# Tuning an antibody against an ABM domain

The antibody covered a patch of β-sheet on an ABM domain-containing protein, along with the end of a helix, neighbouring loops and the target's N-terminal stretch. The strands offered hydrophobic and aromatic side chains, while the rim was polar and rich in glutamine.

Target: MPQSTVAIHTTRVLARAGCSGQVEACLSPLIEPTLQMQGCLHFALQQSRNEPLLWHVVGYWQDQASMLAYFESPLMQVYSVLMHSHVVDRLDFQSDCDAAVSGLQKRAG

Starting antibody: VH: EVQLVQSGPELKKPGASVKVSCKASGYTFTNLFMNWVRQAPGQGLEWMGWIIADEGKTTYADDFKGRFVFSLDTSVSTAYLQISSLKAEDTAVYYCERFGEYGNWGQGTLVTVSS VL: DIQVTQSPSSLSASVGDRVTITCITSTDVGYNLNWYQQKPGKVPKLLISGASKLQPGVPSRFSGSGSGTDFTLTISSLQPEDVATYYCLQYRNGIFTFGQGTKVEIK

Backbone model:
Amino acid sequence: MPQSTVAIHTTRVLARAGCSGQVEACLSPLIEPTLQMQGCLHFALQQSRNEPLLWHVVGYWQDQASMLAYFESPLMQVYSVLMHSHVVDRLDFQSDCDAAVSGLQKRAG
Amino acid sequence: EVQLVQSGPELKKPGASVKVSCKASGYTFTNLFMNWVRQAPGQGLEWMGWIIADEGKTTYADDFKGRFVFSLDTSVSTAYLQISSLKAEDTAVYYCERFGEYGNWGQGTLVTVSS
Amino acid sequence: DIQVTQSPSSLSASVGDRVTITCITSTDVGYNLNWYQQKPGKVPKLLISGASKLQPGVPSRFSGSGSGTDFTLTISSLQPEDVATYYCLQYRNGIFTFGQGTKVEIK
């Protein structure tokens, strides 16, 4: 029997000094459309309590195929917008499936 | 093989509290998405809400906001359901369900609330 | 607040019969629908995830179909061990709703 689990990702977004509000404004619109996607169980934008410039975008998906569809969706263009706006020092894509995020890390980075 | 082992049956009086446990064996809580489900005697399945490993984030169905509290102790791979101010209508079997593509259920915990 | 209605509420059929159970949601849920089997006195068991994905160890006589608002669980040839209550569960947006259940019995 396969070891069943949900698929989880965390995208860490480190805002440049003074730009945390702009990062929040750019990422907040991602929440509702992503929640509408097939297999999306939870999707949230969180500000780190200890590092006010650090934001986490966390997603829980019913399966890996659903999470992969998210990473391949047009919604991911928000991260290109962030990087081109020069409001972010660092952008890190992490998931429990490394292949799903490897291409994204190259484009962001 | 993942197994969810729940605590034994409980007999309580109205107004008391109960804490049901759900221990995962063969599984760590790194990717946990856990539903709690109620089944009153002779009735269907009723979703109560979920808890995830990410800081113990929870969501409750509307009928379960208030007296029902989910929690986790990741050090012992155990999820908990606490019900306060017990009422007779809380008599039911309470299940934990590890949700996902190949999810599975605990064996259920009967809570009986009787004067 | 997505409502889920199963039909029929109960049915009685002979061994070998084709059985269909339907699940209708009040809103488009895509493929975010699972089917569960609960045999008398037992815990529920996941049969089908994502509308049509058969779980390991589930007999091939079980199948699921549909998307959006209309879903069907089919048992192609009913067996005595299939006596159970069947539930659908929608989970769009991480908000979950069970159908009321369909009790299947052998004549």

Residues are numbered sequentially along each chain, and the antibody's are marked heavy or light. At the start, the heavy chain covered the target's Val6, Leu41, His42 and Tyr60, while the light chain met its Gln36, Gln38 and Gln62. All structures and effects on binding here were computed by a model, not measured.

## 1. Heavy Phe33→Met + Asp54→Gly

Heavy Phe33, in CDR-H1, rested against the target's Val6, Leu41 and Tyr60. Heavy Asp54, in CDR-H2, hydrogen-bonded to target Gln46 and Tyr60. By the model, this candidate was far less likely to bind than the starting design. No reliable complex emerged. Losing the ring or the polar anchor could each have been costly.

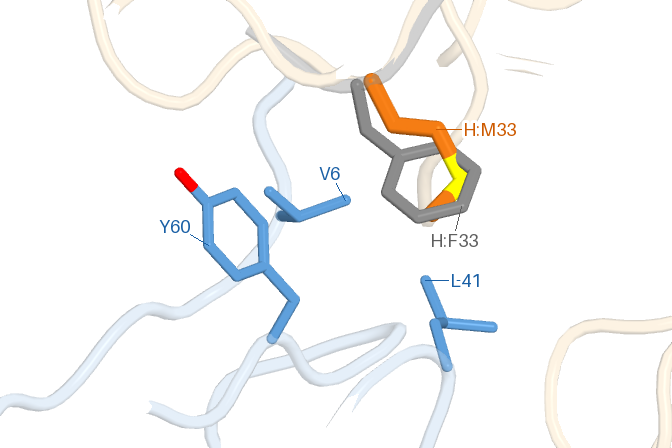
Heavy Phe33→Met laid onto the earlier design's pose, with the old side chain gray, the new one orange, and target Val6, Leu41 and Tyr60 blue. Here and below, any dashes link polar atoms that lie close in one sampled model; some don't hold up in repeat predictions, and the text doesn't count them.

## 2. Heavy Phe33→Trp

This change enlarged the ring facing the target's Val6, Leu41 and Tyr60. The model judged binding far less likely than at the start and could not place the antibody with confidence. Aromatic character was apparently not enough, perhaps because tryptophan was too bulky for the spot.

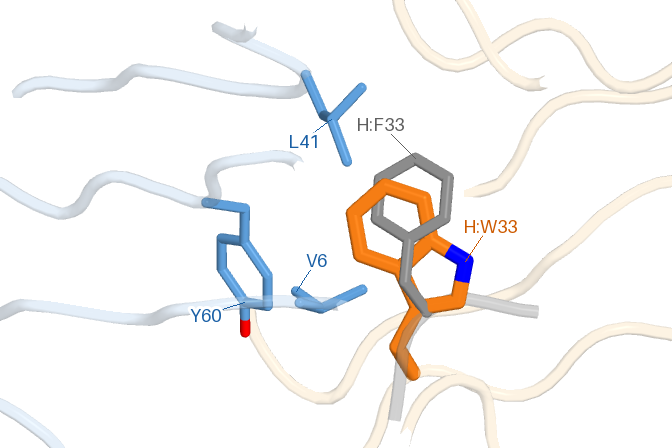
Heavy Phe33→Trp beside target Val6, Leu41 and Tyr60.

## 3. Light Gly94→Tyr

Light Gly94, in CDR-L3, only grazed the target's Cys40 and Leu41. With tyrosine there, the antibody was predicted to be far less likely to bind than the original. Its placement was uncertain, but a large ring may not have fitted where glycine, with no side chain, had sat.

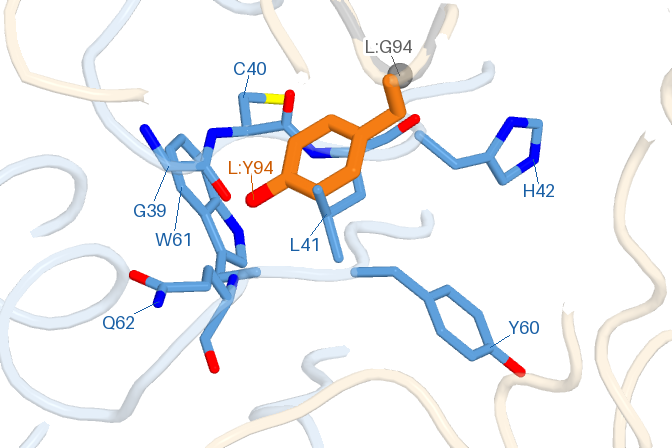
Light Gly94→Tyr laid onto the earlier design's pose, near target Cys40, Leu41 and Tyr60.

## 4. Light Tyr31→Lys

In CDR-L1, light Tyr31 hydrogen-bonded through its backbone to target Gln38. The model found the lysine candidate more likely to bind than the start, making it the best design so far. Light Lys31 kept the same bond, which needs no particular side chain, so the contacts did not explain the gain.

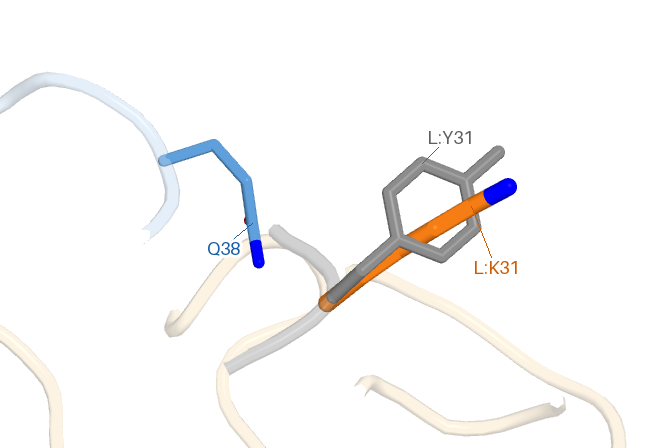
Light Tyr31→Lys next to target Gln38.

## 5. Heavy Asn31→Glu + heavy Ile52→Val + light Lys31→Thr

Heavy Asn31 touched target Ile8, heavy Ile52 lay against target His42 and Tyr60, and light Lys31 held the backbone bond to target Gln38. Binding became far less likely, by the model, than for candidate 4. No dependable structure resulted. The shorter valine may have covered the target's rings poorly, though any of the changes could have been responsible.

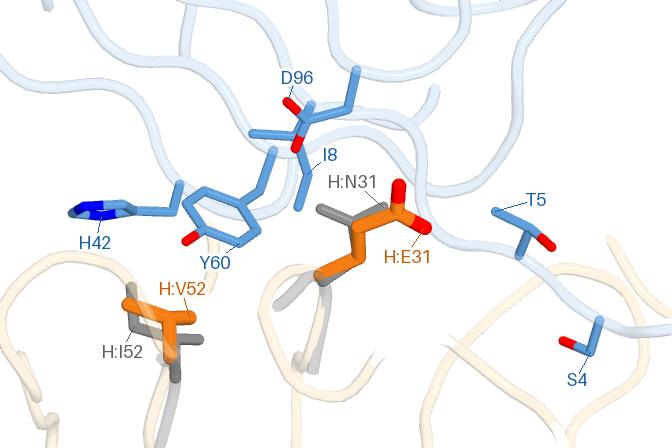
Heavy Asn31→Glu + Ile52→Val with target Ile8, His42, Tyr60 and Asp96.

## 6. Light Gly94→Lys

Here a long, charged side chain replaced the glycine skimming target Cys40 and Leu41. The model rated this candidate less likely to bind than the best design so far. Lysine reached target Leu35, while light Tyr91 and Arg92 gained hydrogen bonds to target Gln62 and Gln36, respectively. Those additions did not explain the decline; perhaps the loop depended on glycine's small size or flexibility.

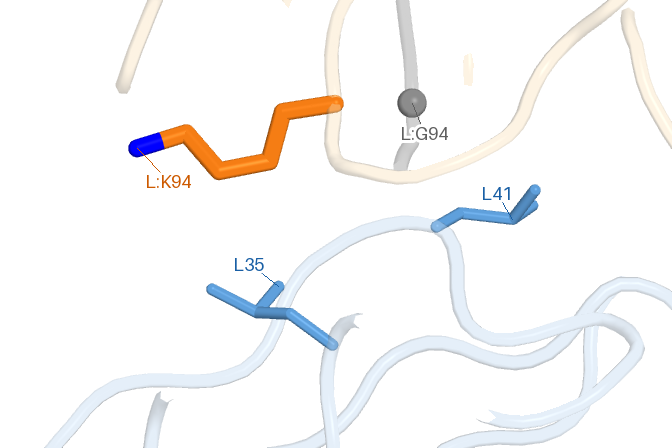
Light Gly94→Lys with target Leu35 and Leu41.

## 7. Heavy Asn31→Ile + Phe33→Tyr + Gly100→Arg

Heavy Asn31 met target Ile8, heavy Phe33 met target Val6 and Leu41, and heavy Gly100 in CDR-H3 brushed target Thr5, Val6 and Gln62. Compared with candidate 4, the combination was far less likely to bind, by the model. It yielded no trustworthy arrangement. A hydroxyl among hydrophobic residues and crowding by arginine were both plausible causes.

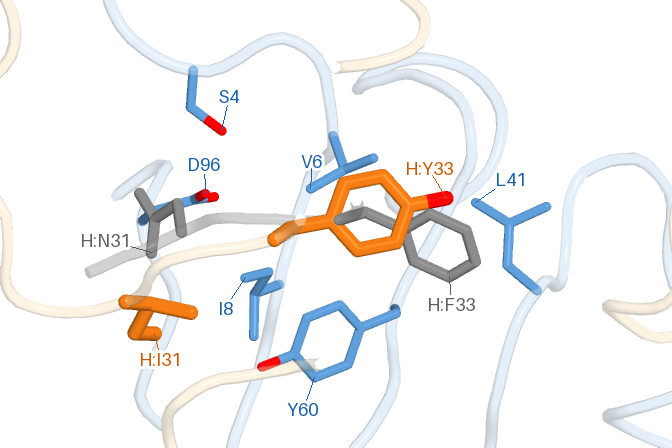
Heavy Phe33→Tyr + Asn31→Ile laid onto the earlier design's pose, with target Val6, Ile8, Leu41 and Tyr60.

## 8. Light Tyr91→Ile

Light Tyr91, in CDR-L3, leaned on target Gln62. Isoleucine left the antibody less likely to bind than candidate 4, according to the model. It made only glancing contact with target Cys40, Leu41 and Gln62, and heavy Phe99 and Glu101 lost backbone bonds to target Thr5. The ring's reach probably helped seat both chains.

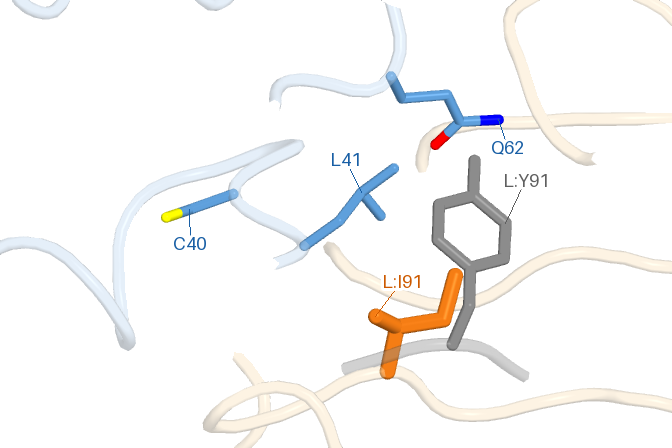
Light Tyr91→Ile near target Cys40, Leu41 and Gln62.

## 9. Heavy Tyr27→Phe

This change removed the hydroxyl from a CDR-H1 ring that touched target Gln3. The model found binding about as likely as before, and candidate 4 remained the best design so far. Phenylalanine lay against target Pro2, which heavy Tyr102 no longer touched. The hydroxyl seemed to matter little in this setting.

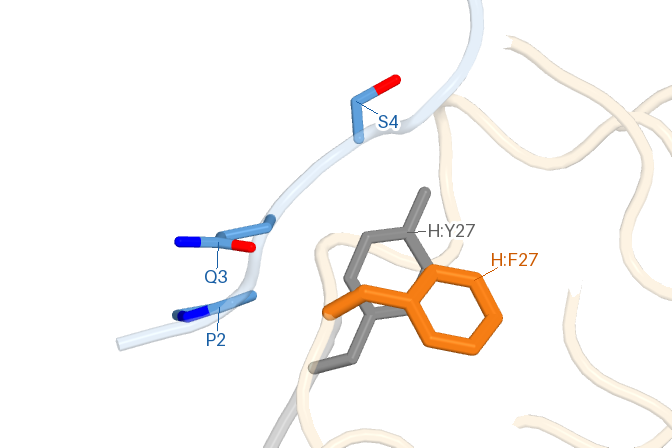
Heavy Tyr27→Phe alongside target Pro2, Gln3 and Ser4.

## 10. Heavy Thr28→Ser + light Gly30→Lys + light Asn32→Asp

Heavy Thr28 had no lasting contact with the target. Light Gly30 grazed target Gln38, and light Asn32 hydrogen-bonded to that glutamine and the backbone of target Gly39. By the model, this candidate was more likely to bind than candidate 4, and all three changes were carried forward.

Light Lys30, Lys31 and Asp32 now all pressed against target Gln38, although the hydrogen bonds to it were gone. The bond to target Gly39 survived, light Arg92 gained contact with target Gln36, and heavy Ser28 stayed off the interface. A snugger fit around the glutamine may have helped, but no change was tested alone.

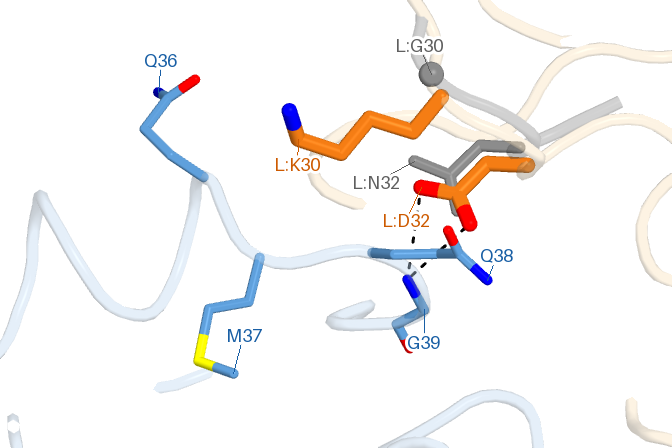
Light Asn32→Asp + Gly30→Lys with target Gln36, Met37, Gln38 and Gly39.

## 11. Heavy Tyr102→Asp + light Asp32→Asn

Heavy Tyr102, in CDR-H3, lightly touched target Ser4, while light Asp32 engaged target Gln38 and Gly39. The model judged the pair less likely to bind than candidate 10. Light Asn32 regained its hydrogen bond to target Gln38, and heavy Asp102 paired backbones with target Ser4. However, heavy Phe99 and Glu101 lost backbone bonds to target Thr5 and Gln62, respectively, suggesting an unfavorable shift of CDR-H3.

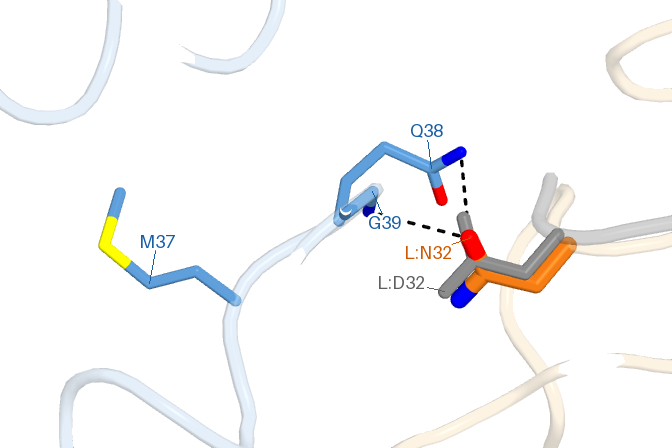
Light Asp32→Asn beside target Met37, Gln38 and Gly39.

## 12. Light Asp32→Ser + Tyr91→Leu

Light Asp32 sat against target Gln38 and bonded to target Gly39, while light Tyr91 rested on target Gln62. Replacing both made binding less likely than for the best design so far, by the model. Leucine kept the ring's contact, but serine, probably too short, lost the aspartate's bond. Heavy Asp54 and Glu101 also lost backbone bonds to target Tyr60 and Gln62, respectively.

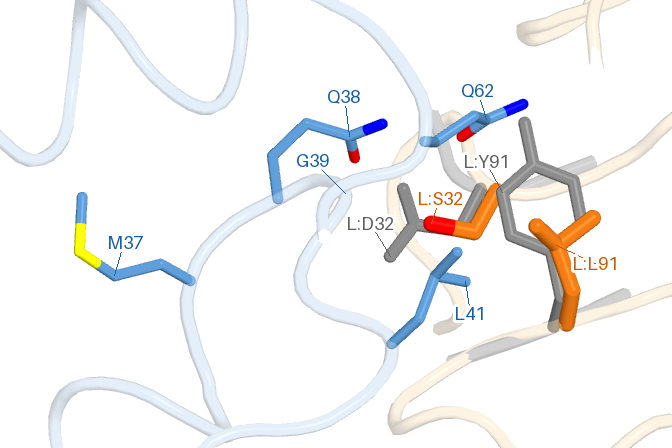
Light Asp32→Ser + Tyr91→Leu with target Gln38, Gly39, Leu41 and Gln62.

## 13. Heavy Arg98→Leu + Glu101→Asp

In CDR-H3, heavy Arg98 skimmed target Gln3, Ser4 and Thr5. Heavy Glu101 paired backbones with target Gln62 and lay against the similarly charged target Asp63. The model found this candidate more likely to bind than candidate 10, and it became the best design so far.

Target Thr5 was now well surrounded: heavy Leu98 nestled against it, heavy Asp101 paired with its backbone, and heavy Tyr27 gained hydrogen bonds to it. The aspartate also bonded to target Gln62, though it remained near the negative charge of target Asp63. Together, the shorter side chains may have let the target's N-terminal stretch settle closer.

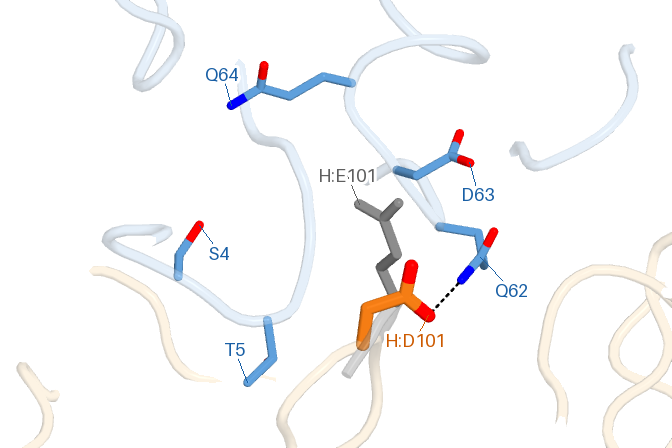
Heavy Glu101→Asp with target Thr5, Gln62 and Asp63.

## 14. Heavy Asn31→Ile + light Asp32→Asn

Heavy Asn31 touched target Ser4 and Ile8, and light Asp32 still met target Gln38 and Gly39. Against candidate 13, binding was predicted to be less likely. Isoleucine retained only target Ile8, while light Asn32 hydrogen-bonded to both of its target neighbours. Heavy Leu98 slipped off target Thr5, and heavy Tyr27 lost its bond to that residue's backbone. This loosening may have outweighed the contacts gained.

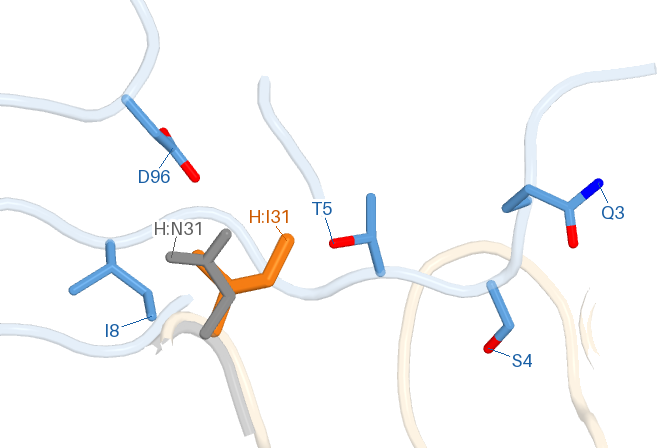
Heavy Asn31→Ile near target Ser4, Thr5 and Ile8.

## 15. Heavy Tyr102→Met + heavy Gly103→Asn + light Gly94→Asn

Heavy Tyr102 and Gly103 had faint contact with target Thr5, as light Gly94 did with target Cys40 and Leu41. By the model, this candidate was far less likely to bind than candidate 13. The replacements hardly engaged the target either, and heavy Tyr27 and Leu98 no longer rested on target Thr5. Replacing the glycines may have distorted their loops.

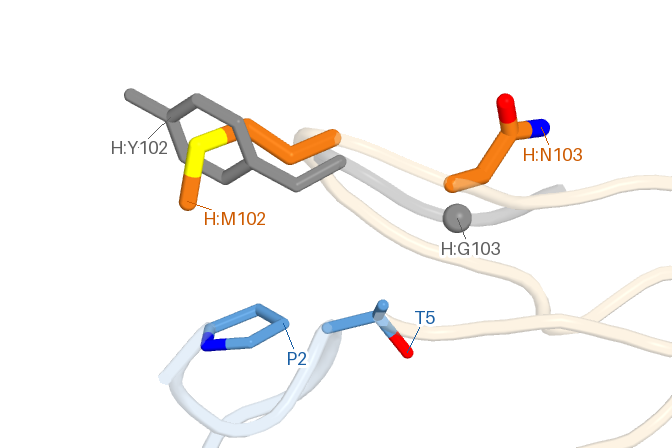
Heavy Tyr102→Met + Gly103→Asn with target Pro2 and Thr5.

## The final design

Candidate 13 was the best overall. It had a confidently predicted interface and was, by the model, far more likely to bind than the start. It carried heavy Thr28→Ser + Arg98→Leu + Glu101→Asp and light Gly30→Lys + Tyr31→Lys + Asn32→Asp.

Final antibody: VH: EVQLVQSGPELKKPGASVKVSCKASGYSFTNLFMNWVRQAPGQGLEWMGWIIADEGKTTYADDFKGRFVFSLDTSVSTAYLQISSLKAEDTAVYYCELFGDYGNWGQGTLVTVSS VL: DIQVTQSPSSLSASVGDRVTITCITSTDVKKDLNWYQQKPGKVPKLLISGASKLQPGVPSRFSGSGSGTDFTLTISSLQPEDVATYYCLQYRNGIFTFGQGTKVEIK

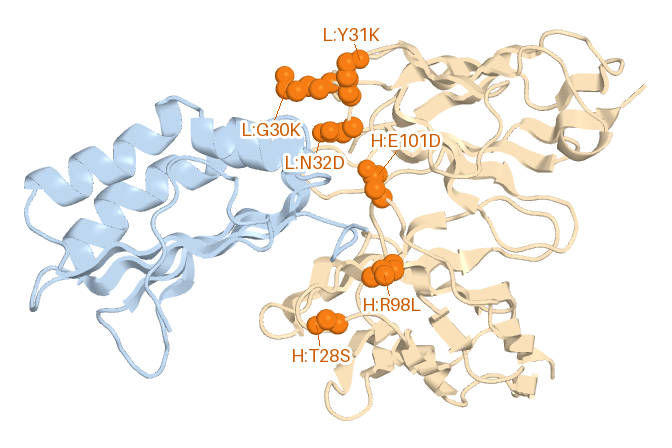
The final complex, with the target pale blue, the antibody pale orange and side chains that differ from the start as orange spheres.

## What this target wants from a binder

On the sheet, the predictions favored phenylalanine at heavy 33, against target Val6, Leu41 and Tyr60. Nearby, heavy Trp50, Ile52 and Lys57 covered target His42, and heavy Asp54 bonded to target Gln46, though none of these neighbours was changed alone.

At the rim, the predictions favored enclosing target Thr5 with heavy Tyr27, a hydrophobic Leu98, and the backbones of heavy Phe99 and a short, acidic Asp101. They also favored lysines at light 30 and 31 with aspartate at light 32 around target Gln38, and an aromatic ring at light 91 against target Gln62. Light Arg92 bonded to the backbone of target Gln36 and Met37, and light Lys53 formed a salt bridge with target Asp63. Several of these preferences came from combined changes, so they are best kept as sets.

The predictions argued against replacing heavy Phe33, putting an aliphatic residue at light 91, or adding a side chain at light Gly94. Extra hydrogen bonds were no guarantee of improvement, particularly when the hold on target Thr5 loosened.